The starting design is a 64-residue minibinder that lays two helices against an NAD(P)-binding domain-containing protein from Agaricomycetes.

Target sequence: MKLLILGGTGPAGIKLVEEALAHGHTVVVYARSPGKLPESISQNAAVTVIEGQLTDVENVTRALEGVDAILSALGPGASHPGNTPLAHAYELLIAAMKQHGVKRLIALGTASIKDGSDKFSLAYTAMITGVSLFAHSAYKDIVAIGETIRGQGKELDWTIARVPILTNNDTREVVAGYVGDGVTKTTLSRAGFAAFMVEELEKNEWVKKAPLITAQ

Starting binder sequence: DEDLEDRREEALAVLAYALFVLVMLREMPDMDPEDREEFMEQIEIMREGFVRFLERRRRRRRRQ

All structures and outcomes here come from computation, with no assay behind them. Binder residues A13, Y17, M46, F50 and F53 gather around target F134, while A16, F20 and V23 lie against T129, M127 and A123 of the same target helix. Binder M24 and F39 cover I165 on a target strand. Nearby, binder E27 and D35 hydrogen-bond to target T186 and the N168 backbone, respectively, and E38 forms a salt bridge with target R190. Each variant is built on the best design so far, the working design. Positions up to 64 refer to the binder, and higher numbers to the target.

With Y17W+E38Q, the binder is predicted to bind about as well as before. The larger W17 still rests on target F134, whereas neutral Q38 gives up the salt bridge and only grazes R190. Binder A13 leaves F134, but F20, M24 and I45 pick up target G130, M127 and A78, respectively, which may compensate. The starting design is kept.

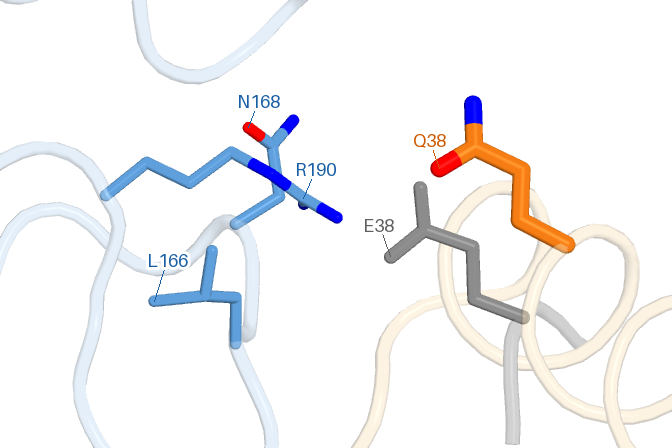
E38Q near target L166, N168 and R190, with the old side chain gray, the new one orange and target residues blue. These views use one predicted model apiece and draw its polar contacts as dashes; the text follows the consensus of the predictions, so the two can differ.

The A16L+F20L variant is predicted to engage the target far less strongly than the working design. No reliable pose emerges. A16 had offered only a methyl group to target T129, and F20 a broad ring to M127. Leucine might crowd the first site or underfill the second.

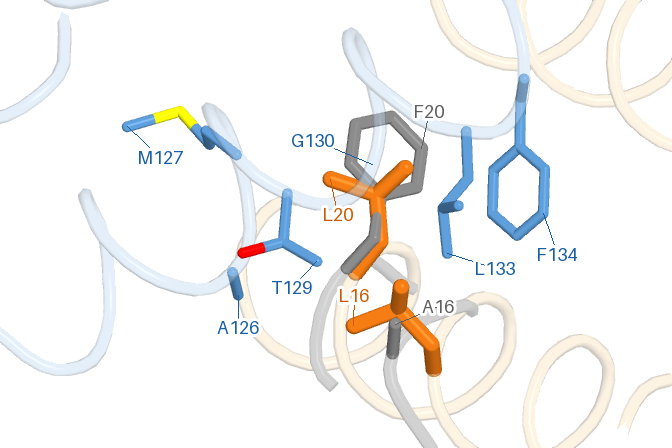
A16L+F20L beside target M127, T129, G130 and F134.

Computed binding strength for M24Q+F50V is much lower than for the working design, and the binder cannot be placed with confidence. Glutamine puts a polar amide where M24 covered target I165, and valine has less reach than the F50 ring that met F134. Either could weaken hydrophobic packing.

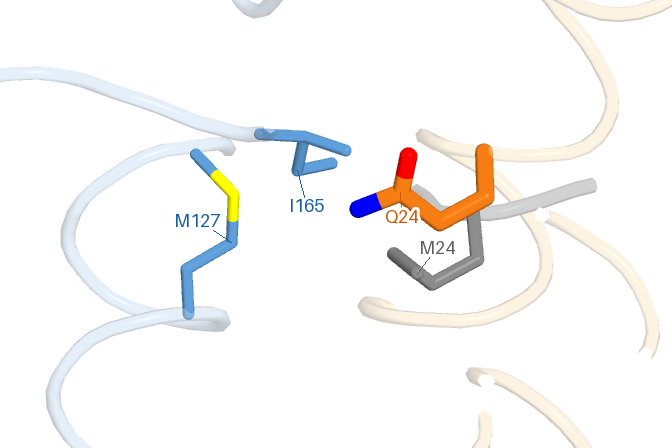
M24Q with target M127 and I165.

D32I+R52Y keeps predicted affinity at baseline. In the binder's loop, D32 only brushed target N169, while I32 packs against N168, and D35 adds a hydrogen bond to N168. R52 was marginal at F134, and Y52 makes no lasting contact. These peripheral changes seem to matter little and are not retained.

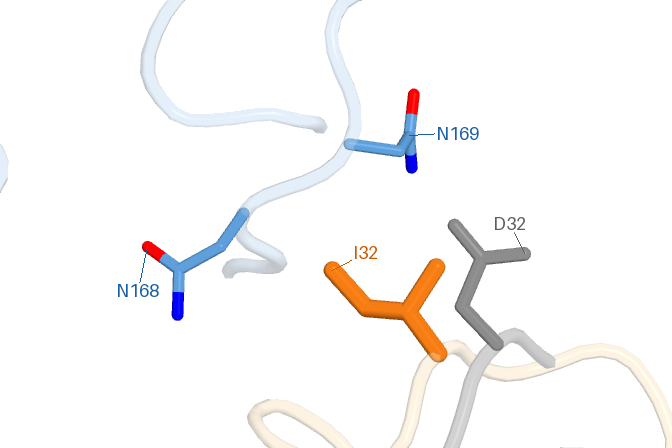
D32I beside target N168 and N169.

In terms of modelled binding, F39V+F53V is an improvement. V39 loses the contact F39 made with target I165, while V53 stays on F134. Binder A16 now reaches F134 too, and M46 gains V131. Removing bulk may let the helices settle better, although neither substitution can be credited alone. This variant becomes the working design.

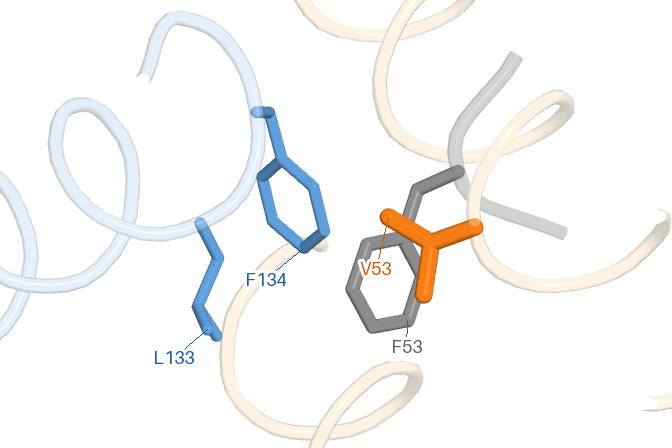
F53V next to target L133 and F134.

The complex bearing D35H+E38D is predicted to be much looser, with no dependable pose. D35 had packed against target T167 and N168 and hydrogen-bonded to the N168 backbone, an arrangement a bulkier imidazole may not reproduce. Aspartate at 38 keeps the charge but shortens the reach toward R190. Since E38Q was tolerated earlier, D35H is the likelier cause.

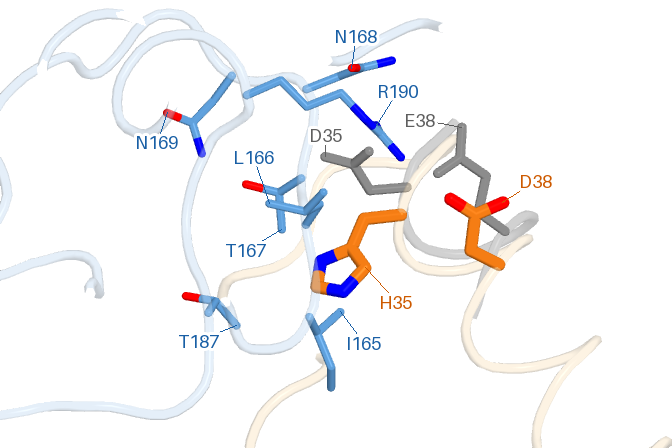
D35H+E38D facing target T167, N168, N169 and R190.

As for A13G+E27V, the binder is expected to bind far worse, and its placement is uncertain. A13 scarcely touched target F134, but glycine can destabilize a helix. Valine is short, also a poor helix former, and unable to make the hydrogen bond from E27 to target T186. Their separate effects are unresolved.

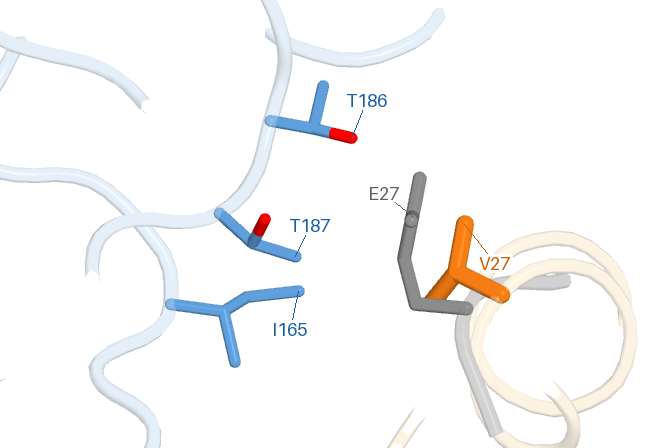
E27V, laid onto the earlier design's pose, with target I165, T186 and T187.

The F20L+E27Q variant engages the target much less strongly in the prediction. L20 still meets target M127, and Q27 keeps the hydrogen bond to T186, but Q27 loses T187 and M46 loses G130. These changes look modest for such a drop. Both variants carrying F20L fare badly, suggesting that position 20 prefers a ring, though neither isolates it.

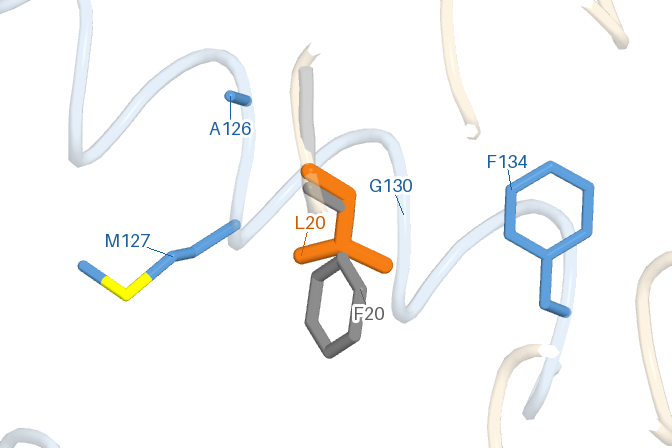
F20L among target A126, M127, G130 and F134.

Predicted binding strength for E27K+F50Y is lower than for the working design. Lysine reverses the charge and barely reaches target T186 and T187, forfeiting the glutamate's hydrogen bond and packing. Y50 remains on F134 but brings a hydroxyl into a nonpolar cluster. The visible loss is at 27, although both substitutions may contribute.

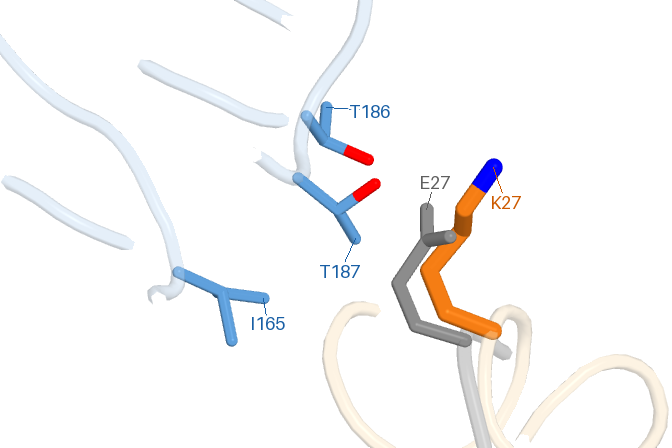
E27K near target I165, T186 and T187.

D1S+M46I sharply lowers computed affinity. Position 1 has no stable target contact before or after. Branched I46 keeps target V131 and F134 but loses G130. Elsewhere, V23 shifts from M127 to A126, M24 gains M127, E27 loses T187, and D35 trades packing on N168 for a hydrogen bond to N169. The scattered changes suggest altered seating, without clearly explaining so large a loss.

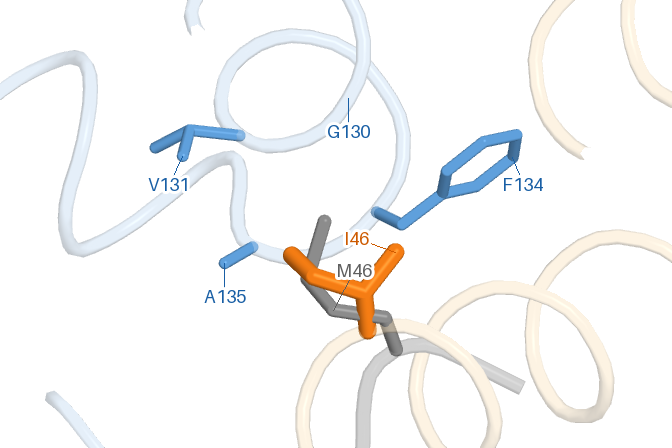
M46I with target G130, V131, F134 and A135.

For predicted binding, Y17F+F20Y is a step forward. Both positions stay aromatic and keep their partners, with F17 on target F134 and Y20 on M127. Removing a hydroxyl may suit the nonpolar surroundings of F134, and position 20 evidently has room for one, but the contacts do not explain the gain. Both substitutions enter the working design.

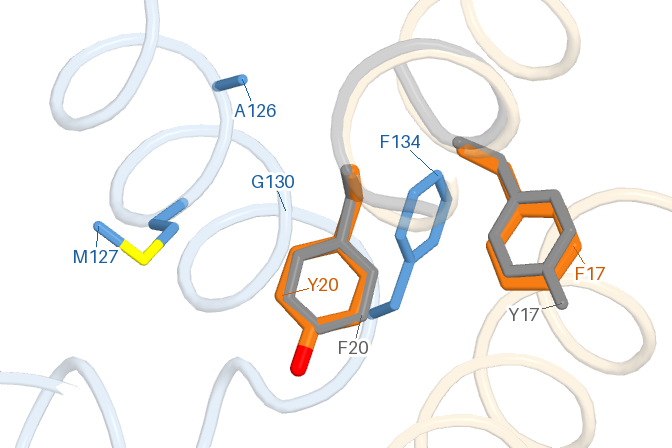
Y17F+F20Y against target A126, M127, G130 and F134.

With L19H+E34K, the modelled complex is likely looser. L19 hardly touched target A126, whereas H19 packs against both L122 and A126. K34 loses the faint contact E34 had with N168. The added packing may come at the cost of pressing a polar ring against nonpolar side chains, and the charge reversal could also contribute.

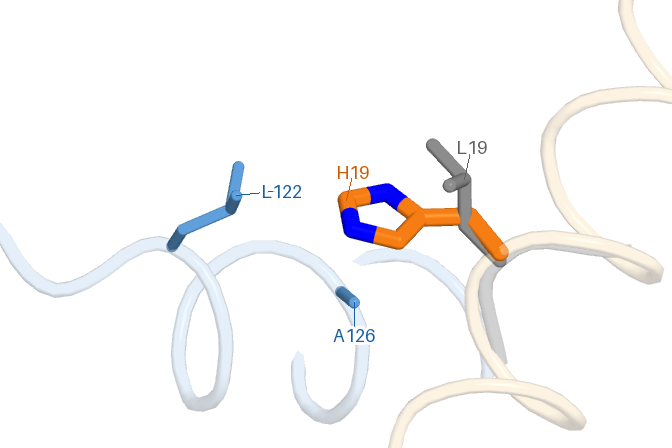
L19H beside target L122 and A126.

With I45F+R57L, the binder ends up with better predicted binding. I45 packed on target A78, and the longer, flat F45 spans both A78 and A135, whose small side chains plausibly leave room for a ring. Position 57 stays clear of the target, so F45 is the more obvious explanation, though it is not tested alone. The pair is carried forward.

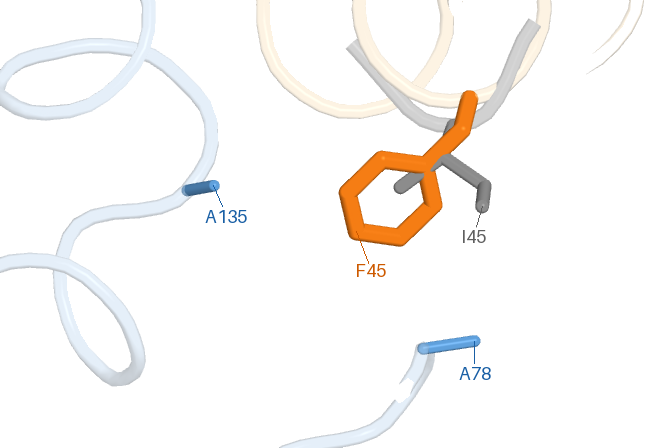
I45F with target A78 and A135.

The E38N+V53Y variant is computed to engage the target about as strongly as the working design. The shorter, neutral N38 loses the salt bridge to target R190 and the hydrogen bond to N168, which it now only grazes. Y53 keeps F134 and adds L133. The effects may cancel, or both may be small, and the working design stands.

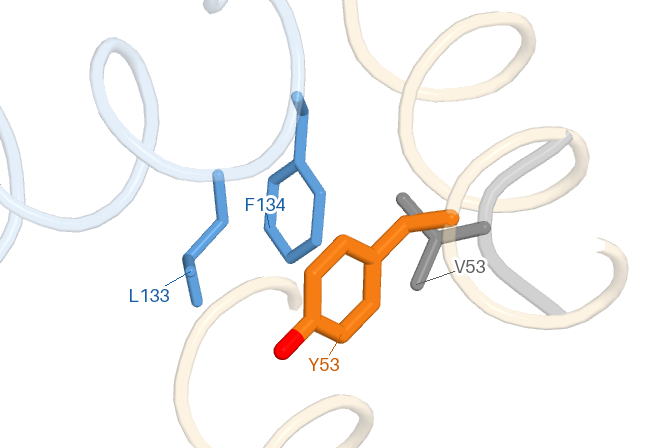
V53Y alongside target L133 and F134.

Binding strength for E27R+F50W is predicted to fall far below that of the working design. R27 still hydrogen-bonds to target T186 but no longer packs on I165 or T187. W50 stays on F134, where its larger ring may crowd its neighbors. As with E27K+F50Y, a positive charge at 27 and a bigger ring at 50 arrive together and cannot be judged separately.

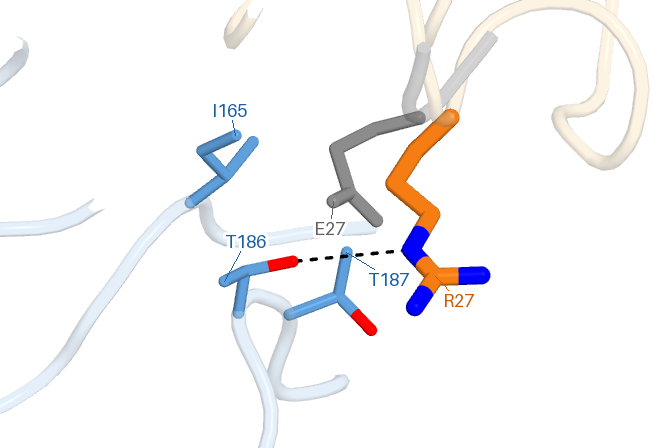
E27R facing target I165, T186 and T187.

E27I+M46I leaves predicted affinity about level and is not adopted. I27 gives up the hydrogen bond and the T187 contact but packs on target I165 and T186, suggesting that nonpolar contact can stand in for the glutamate. I46 retains only F134, losing G130 and V131, while A13 gains F134 and M24 gains M127. M46I thus need not be costly, and its effect may depend on accompanying residues.

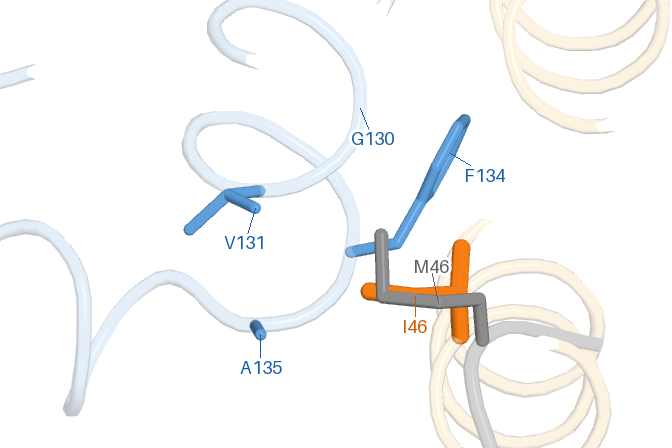
M46I near target G130, V131, F134 and A135.

In terms of modelled binding, L25R+E38N is neither a gain nor a loss. Neither leucine nor arginine at 25 holds a target contact. N38 loses both N168 and R190, but binder D35 takes over the salt bridge to R190 and M24 gains M127. This handover may explain the tolerance, and the working design is unchanged.

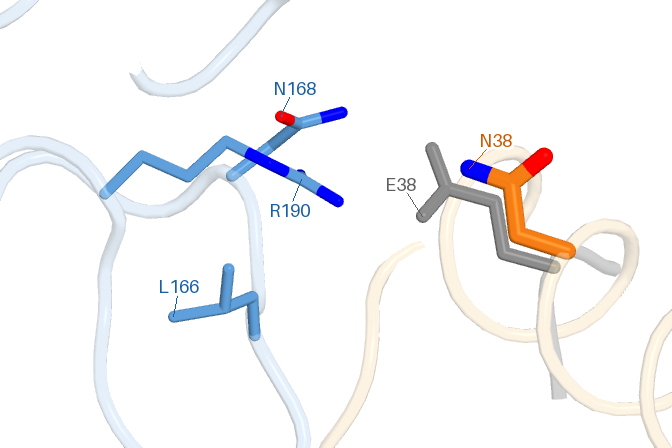
E38N with target L166, N168 and R190.

The best design overall carries Y17F+F20Y+F39V+I45F+F53V+R57L. It has a confidently modelled interface and is predicted to bind far better than the start.

Final binder sequence: DEDLEDRREEALAVLAFALYVLVMLREMPDMDPEDREEVMEQIEFMREGFVRVLERLRRRRRRQ

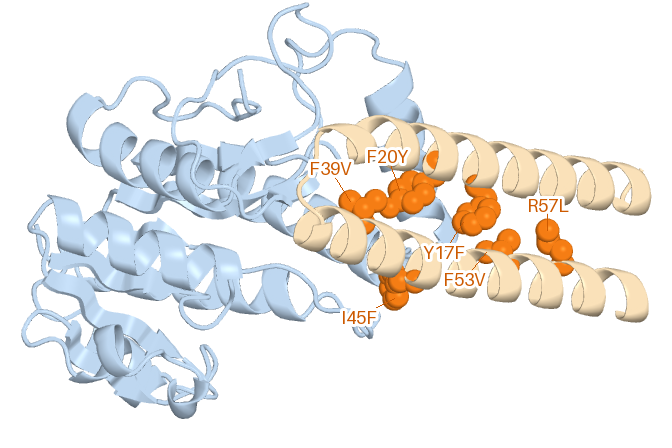
The whole final complex, with the target pale blue, the binder pale orange and side chains that differ from the start as orange spheres.

The predictions favor a hydrophobic cluster around target F134, built from binder A16, F17, M46, F50 and V53, with M46 also covering G130 and V131. They favor a ring at 45 over target A78 and A135, an aromatic residue at 20 against M127, and nonpolar V23 and M24 on A123 and I165, respectively. Valine suffices at 39 and 53. On the polar side, they favor keeping D35 against target T167 and N168. Position 27 appears to need a side chain that fits the I165, T186 and T187 surface, as glutamate does and isoleucine can in one combination. The salt bridge from E38 to target R190 appears replaceable.

Because every variant changes two positions, the cautions are inferences. The predictions disfavor variants with leucine at 16 or 20, glycine at 13, histidine at 19 or 35, glutamine at 24, valine, glutamine or a positive charge at 27, or any of the tested replacements for F50. Added contacts alone do not ensure better predicted binding.